# Substitutions in a minibinder against a Streptomyces primase/polymerase domain protein

The target is a DNA primase/polymerase bifunctional N-terminal domain-containing protein from an unclassified Streptomyces; the sequence here may be just one domain of it. The site combines a helical face carrying charged residues, hydrophobic strands and the surrounding loops.

Target sequence: MTDAQRRVDEQGRTVVTDRGEAAQLARGWLLLSAERPDVAALEWRERGAALLECGREFSVVRMQPEVVWAAVGSQRMADVDAELKRALDGPVFMSLYPHRYYALVPVNAGLRYEWAVQSRDDARFLGGDSVVAVPLPGRVEPDGARPYWCVPVREPGVVCSSDAVSRFLAHGRFRLAQKRGGQG

Starting binder, 66 residues: MRRRRRRREKFKKRIKKAIKKFEGDGPLFKEILILRMQKQMGLDEEEIEELKELIEEELEEHAKKK

Computed backbone of the complex, before any changes:
Amino acid sequence: MTDAQRRVDEQGRTVVTDRGEAAQLARGWLLLSAERPDVAALEWRERGAALLECGREFSVVRMQPEVVWAAVGSQRMADVDAELKRALDGPVFMSLYPHRYYALVPVNAGLRYEWAVQSRDDARFLGGDSVVAVPLPGRVEPDGARPYWCVPVREPGVVCSSDAVSRFLAHGRFRLAQKRGGQG
Amino acid sequence: MRRRRRRREKFKKRIKKAIKKFEGDGPLFKEILILRMQKQMGLDEEEIEELKELIEEELEEHAKKK
């Protein structure tokens, strides 16, 4: 077997290709949330996404596209993905049927006041009773059909800040409320 | 007849548990669940077709409860 791609960085250090290594480490971390890791690996290989359990290594905030687009100020996927990276600085994937954005958050994020006190239609916390279809870590480009990472997992265990997700949603809600109030 | 009935009930039980927890893409979930159960239970082609039919039925029933 050929060695992994070995490269020399600008400081003369030998490195493995960062994207390939990052995806392998992300894969290993994500598999900690699989009921059966060998089955999840098969699901990734054969379908591009694997069923993973929330509430073990990460939980998820599922966001409606309308609030995401309002927070971003654009519906263009490239603009949305770039802003998600800037604002959330943590892993987010998207799926189409239905169209939803999934931000990975700390396991205990559901204890925060806003999710405990009031259910909202534009976002939902998915914890230990939930399973989501998570894209293969290397799927970072949309193909119009399968889920992909708008912002990939950059390191094992690194998720979106709960505060950042709450602020992002609040911004989107504010913009949507301004549109309704201005039109009303 | 008895064997088919027991297999059908076994499928239904697993499908219902999976549907209850799942959040997200319905068509993709169906594809993945078929693959998962095929792998875990060693299903032949006839059993896979029966599984597909049951998954459709259970998804439809679940949607009605919501």

The binder's Lys21 and the loop after it lie against target Val131, while its second helix runs across target Leu51 and the helical face from Val39 to Arg47. Each step makes one or more substitutions in the running best and is compared with it. All structures and effects come from a prediction model, so real binding may differ.

## Step 1: Lys21Arg

Binder Lys21, at the end of the first helix, packs against target Val131 and shares a backbone hydrogen bond with it. Arginine here is predicted to be harmless but no improvement, and is not kept.

Arg21 retains those contacts, adds a salt bridge to target Glu53 and hydrogen bonds to the backbone of Gly128 and Asp129. Meanwhile, binder Phe22 loses its packing on Val131, which may offset the gains.

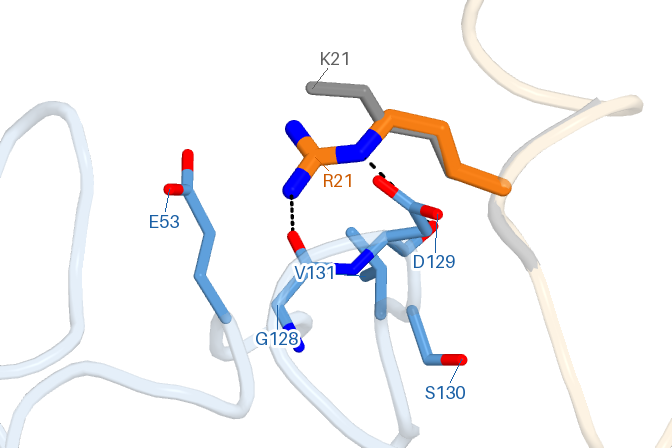
Lys21Arg near target Glu53, Gly128, Asp129 and Val131, with the old side chain gray, the new one orange and target residues blue. Here and below, any dashes link polar atoms that lie close in one sampled model; the description keeps to bonds found in a majority of the models.

## Step 2: Gly24Val + Leu28Val + Phe29Met

Gly24, in the binder's loop, only grazes target Tyr97, Pro98 and Tyr102. In the second helix, Leu28 rests on target Arg146 and Pro147, and Phe29 on Leu51. The combination is predicted to be very harmful and is dropped.

The model cannot place this variant reliably. Valine might restrict a turn that glycine allows, or the helix might pack less well, but the three effects cannot be separated.

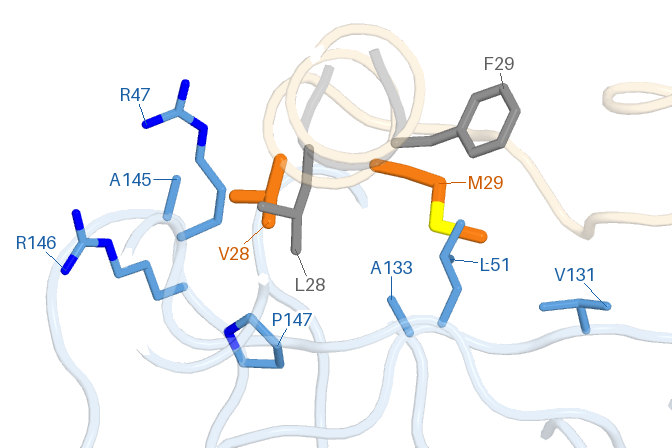
Leu28Val and Phe29Met with target Leu51, Arg146 and Pro147.

## Step 3: Leu35Ala

Binder Leu35 sits in the second helix against target Leu42, Glu43, Glu46 and Arg47. Trimming it to alanine is predicted to be severely harmful, so leucine stays.

No dependable binding pose remains. Glutamate and arginine have nonpolar stems beneath their charged tips, and together with Leu42 these offer a packing surface that a lone methyl group probably cannot cover.

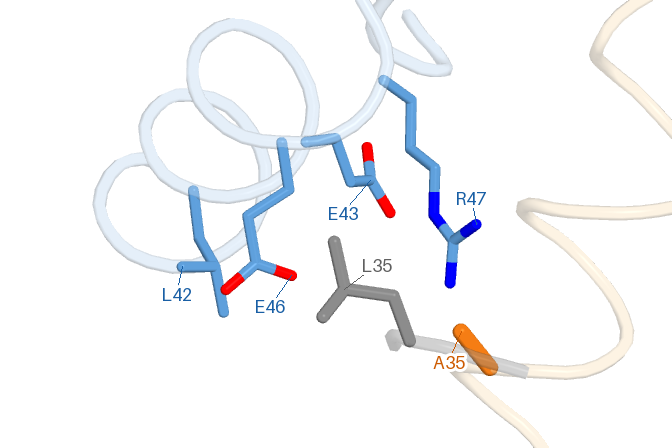
Leu35Ala facing target Leu42, Glu43, Glu46 and Arg47.

## Step 4: Glu23Asp

Glu23, in the binder's loop, forms salt bridges with target Arg62 and Arg124, packs on Leu126 and hydrogen bonds to Val131 backbone to backbone. Shortening it to aspartate is predicted to be helpful, and this becomes the running best.

Asp23 gives up Arg124 but holds the other contacts, now also packing against Arg62 and hydrogen bonding to target Tyr102. The shorter, less flexible side chain likely seats the same negative charge more snugly.

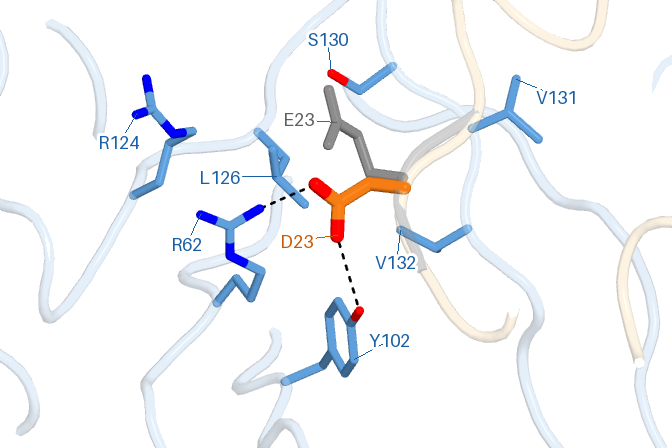
Glu23Asp among target Arg62, Tyr102, Arg124, Leu126 and Val131.

## Step 5: Lys21Leu + Phe22Tyr + Arg36Tyr

Binder Lys21 lies on target Val131, and Phe22 nestles among Leu51, Val131, Val132 and Ala133. Binder Arg36, in the second helix, packs on target Val39 and Leu51, bonds to the Leu51 backbone and pairs with Glu43. Changing all three is predicted to be strongly harmful, and the variant is discarded.

Its placement on the target is uncertain. Two positive charges disappear and a hydroxyl is added at a hydrophobic patch; any of these could contribute.

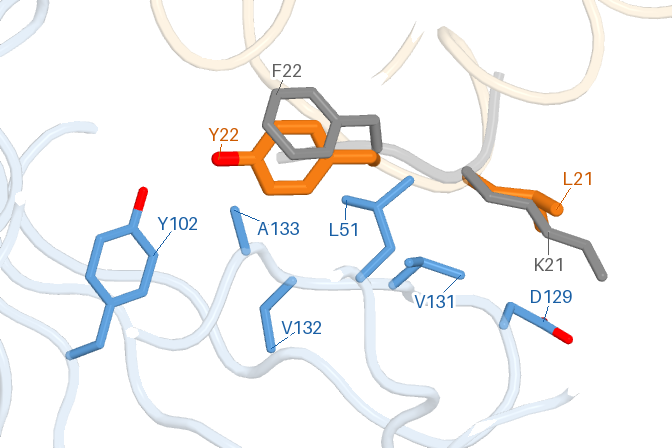
Phe22Tyr and Lys21Leu beside target Leu51, Asp129, Val131, Val132 and Ala133.

## Step 6: Asp23Gly + Leu28Phe + Glu31Lys

Binder Asp23 engages target Arg62, Tyr102, Leu126 and Val131, while Leu28 covers Arg146 and Pro147. In the running best, binder Glu31 makes salt bridges to both Arg47 and Arg146. This set is predicted to be very harmful and is not carried forward.

No convincing complex emerges. Removing one acid and reversing the charge of another plausibly clashes with the target's arginines, though the bulkier Phe28 could also matter.

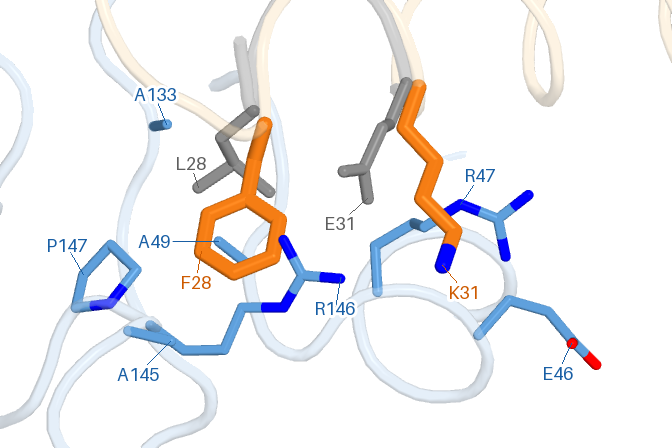
Leu28Phe and Glu31Lys, laid onto the earlier design's pose, near target Arg47, Arg146 and Pro147.

## Step 7: His62Tyr

Binder His62 belongs to the third helix and has no consistent contact with the target. Tyrosine here is predicted to be highly harmful, so histidine remains.

Tyr62 makes no steady contact either, yet binder Asp25 and Gly26 both lose hold of target Tyr97. The contacts do not explain how such a distant substitution causes this.

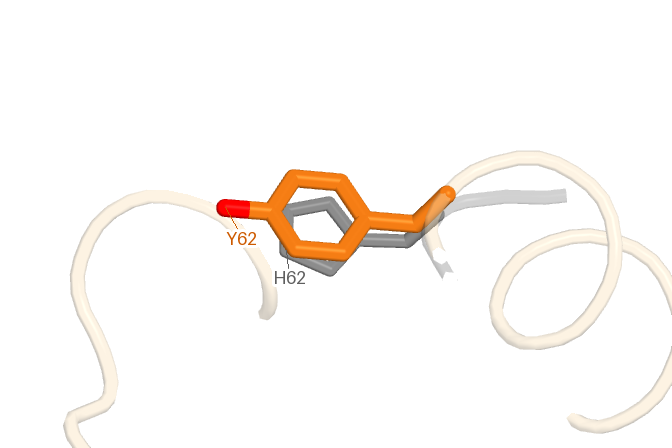
His62Tyr, with no target residue close enough to be drawn.

## Step 8: Lys21Phe

Binder Lys21 meets target Val131 through packing and a backbone hydrogen bond. An aromatic replacement is predicted to be very harmful and is rejected.

Phe21 keeps both interactions and also leans on target Asp129, so lost contacts are not the explanation. Since arginine is tolerated, this position may favor a flexible, positive side chain near the acidic Asp129 and Glu53.

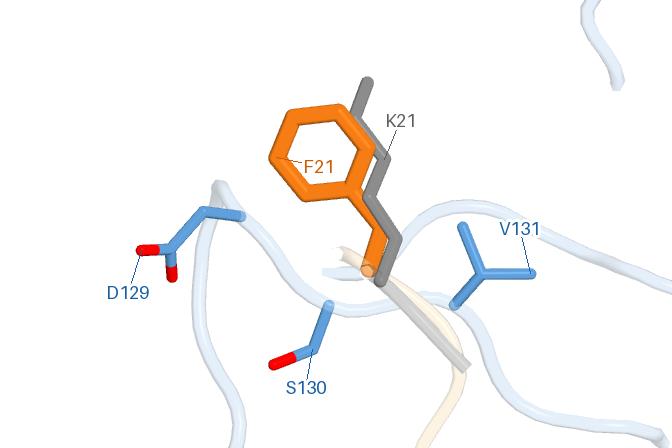
Lys21Phe next to target Asp129, Ser130 and Val131.

## Step 9: Lys21Arg

This substitution now comes in a binder carrying Asp23, with Lys21 still resting on target Val131. The prediction is again that it is harmless, with no real gain, and lysine is retained.

Arg21 preserves the Val131 contacts and reaches target Glu53 and the Gly128 backbone. Exposed polar bonds compete with water, which may be why they add so little.

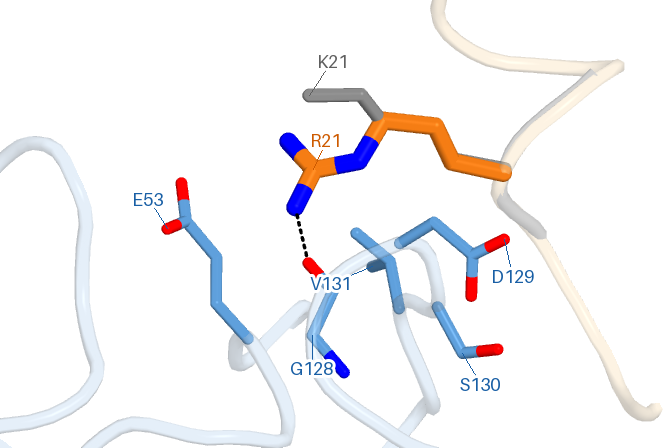
Lys21Arg with target Glu53, Gly128 and Val131.

## Step 10: Gly26Asp + Phe29Tyr + Ile32Tyr

Gly26, which starts the binder's second helix, shares a backbone hydrogen bond with target Tyr97. Phe29 packs on target Leu51, and Ile32 fits among Glu43, Arg47, Ala49 and Leu51. Together the substitutions are predicted to be severely harmful, and none is kept.

The model finds no trustworthy pose. All three side chains become larger and more polar along a closely packed face, so crowding is a reasonable guess.

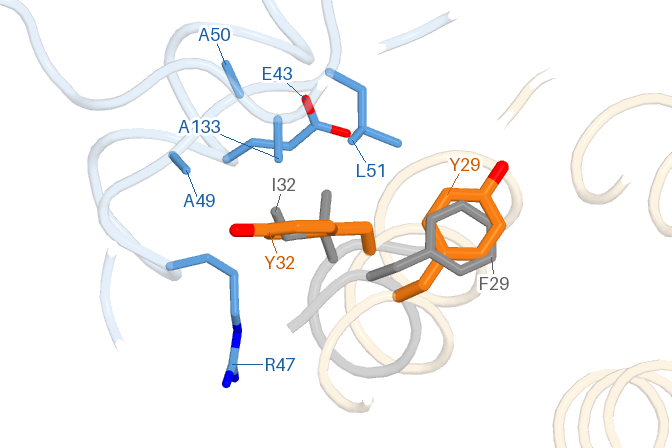
Ile32Tyr and Phe29Tyr against target Glu43, Arg47, Ala49 and Leu51.

## Step 11: Arg6Glu

Binder Arg6, early in the first helix, makes no lasting target contact. Reversing its charge is predicted to be harmless, though without benefit, and the running best is unchanged.

Glu6 also stays clear of the target, which probably explains why its charge matters little.

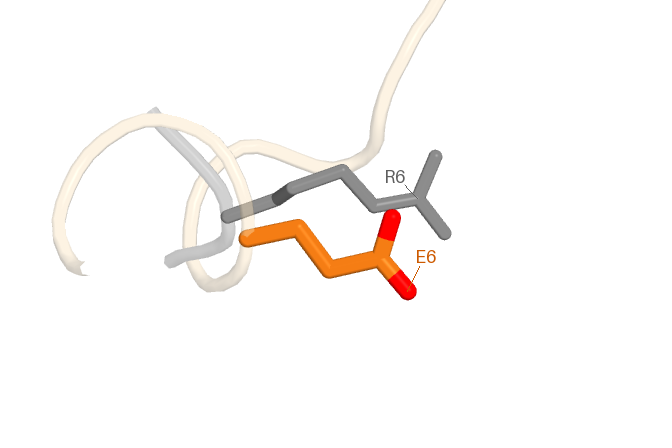
Arg6Glu, with no target residue near enough to show.

## Step 12: Gly26Met + Pro27Leu + Ile32Tyr

Binder Gly26 hydrogen bonds to the backbone of target Tyr97, a residue that Pro27 now only brushes. Ile32 occupies the surface around target Ala49 and Leu51. The trio is predicted to be very harmful and is set aside.

Met26 loses the hydrogen bond and hardly reaches Tyr97, and Leu27 has no steady contact. Tyr32 packs on target Arg47, Ala49 and Leu51 and bonds to the Ala49 backbone, but leaves Glu43. Binder Leu28 and Glu31 also lose Arg146, and Leu35 loses Glu46. This suggests the helix sits less well overall, without showing which substitution is responsible.

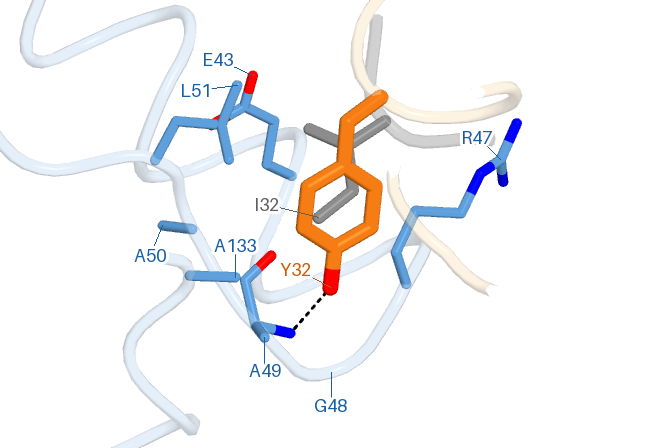
Ile32Tyr near target Glu43, Arg47, Ala49 and Leu51.

## Step 13: Asp25Ser + Leu28Gly + Glu31Asp

Asp25, in the binder's loop, lies against target Leu96 and Tyr97. Leu28 packs on target Arg146 and Pro147, and Glu31 pairs with Arg47 and Arg146. Shrinking all three is predicted to be strongly harmful, so the originals stay.

The variant has no reliable docked position. Glycine removes packing and tends to weaken helices, while aspartate may fall short of the arginines; neither explanation is tested alone.

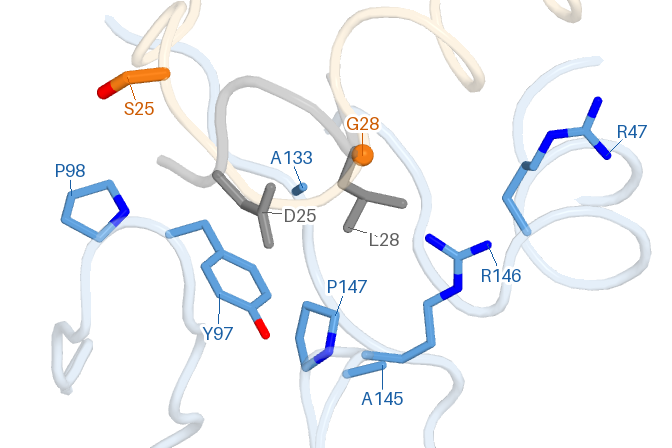
Asp25Ser and Leu28Gly, laid onto the earlier design's pose, with target Tyr97, Arg146 and Pro147.

## Step 14: Arg36Lys + Gln38Gly + Lys39Ala

All three positions are in the binder's second helix. Arg36 contacts target Val39, Glu43 and Leu51, Gln38 has no steady partner, and Lys39 packs on target Leu42. The combination is predicted to be helpful and becomes the running best.

Lys36 leaves Leu51 but forms salt bridges with both target Glu35 and Glu43, packing on Val39 and Glu43. Ala39 now meets target Val39, while Gly38 makes no steady contact. The unchanged binder Gln40 gains a hydrogen bond to Glu35 and packing on Val39. Smaller side chains may let this end of the helix settle closer, but the credit belongs to the set.

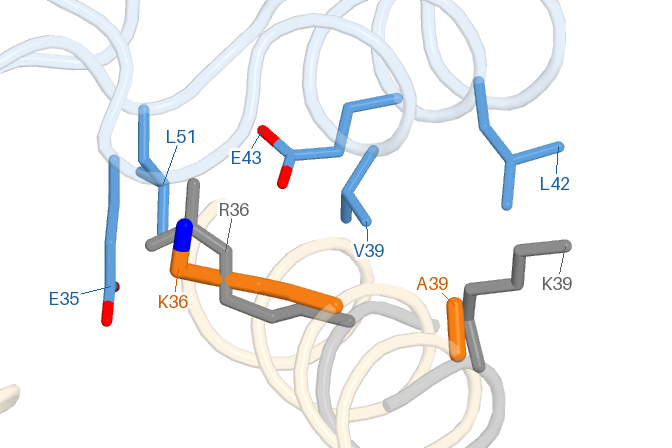
Arg36Lys and Lys39Ala facing target Glu35, Val39, Leu42 and Glu43.

## Step 15: Phe22Trp

Binder Phe22 fills the hydrophobic patch formed by target Leu51, Val131, Val132 and Ala133. Enlarging the ring is predicted to be very harmful, and phenylalanine is kept.

Trp22 packs only on Val131. Its neighbor Asp23 shifts toward target Arg124 and picks up a hydrogen bond involving backbone with Arg62, but loses its Arg62 packing and its hydrogen bonds to Tyr102 and Val131. The indole seems too large for the patch, displacing the loop.

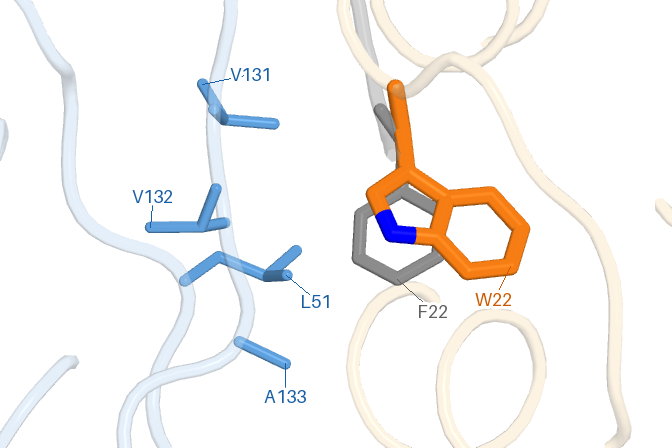
Phe22Trp at target Leu51, Val131, Val132 and Ala133.

## Step 16: Asp23Leu + Asp25Ile + Lys36Tyr

Binder Asp23 makes polar contacts with target Arg62 and Tyr102, Asp25 rests on Tyr97, and Lys36 bridges Glu35 and Glu43. Replacing them with uncharged, bulkier residues is predicted to be severely harmful, and the variant is dropped.

The model cannot settle on a pose. Losing charge pairs at both ends of the interface is a likely cause, although the individual contributions are unknown.

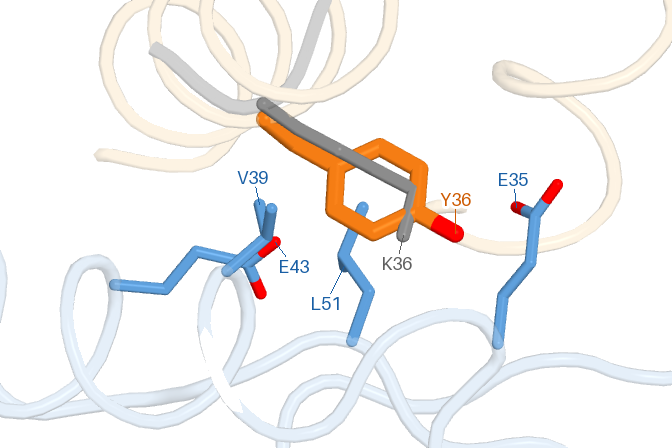
Lys36Tyr, laid onto the earlier design's pose, near target Glu35, Val39 and Glu43.

## Step 17: Leu35Val

In the running best, binder Leu35 packs on target Leu42, Glu43 and Glu46. Valine is predicted to be harmless but no better, so it is not adopted.

Val35 keeps these contacts and adds target Arg47, which binder Glu31 now packs against too. A branched hydrophobic side chain apparently supplies enough bulk here, where alanine does not.

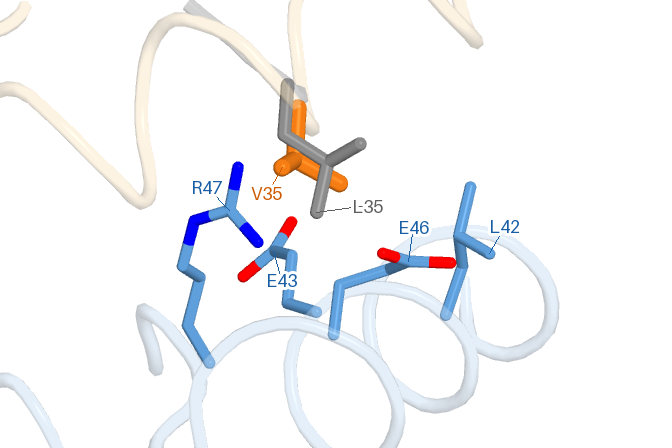
Leu35Val against target Leu42, Glu43, Glu46 and Arg47.

## The resulting design and what this target favors

The best design overall comes from step 14 and carries Glu23Asp + Arg36Lys + Gln38Gly + Lys39Ala. It is predicted to improve on the start, and its interface is modelled with confidence.

Final sequence: MRRRRRRREKFKKRIKKAIKKFDGDGPLFKEILILKMGAQMGLDEEEIEELKELIEEELEEHAKKK

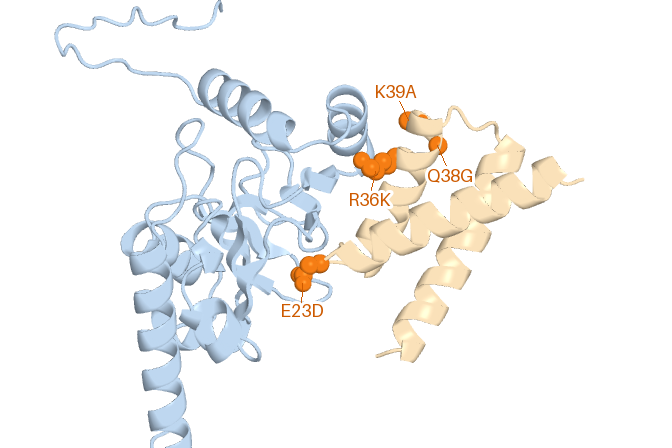
The whole final complex, with the target pale blue, the binder pale orange and side chains that differ from the start as orange spheres.

Along the target strand around Val131, the predictions favor lysine or arginine at binder position 21, phenylalanine at 22 and aspartate at 23. This pairs backbone hydrogen bonds with a fitted hydrophobic ring and a short acid facing target Arg62 and Tyr102. Binder Asp25 and Gly26 hold the adjoining contact with target Tyr97.

In the second helix, they favor keeping Leu28 on target Pro147, Phe29 and Ile32 around Leu51, and leucine or valine at 35 against Leu42. Lys36 facing target Glu35 and Glu43 is favored together with Gly38 and Ala39, with Gln40 adding contacts. The preferences at binder positions 25 to 32 are less certain, because these change only in combinations.

The predictions argue against phenylalanine at 21, tryptophan at 22, alanine at 35 and, for unclear reasons, tyrosine at 62. Combinations that strip charges facing the target's arginines and glutamates, or crowd the helix face, also fare poorly. The model appears to reward matched size and charge more than added bulk or extra contacts.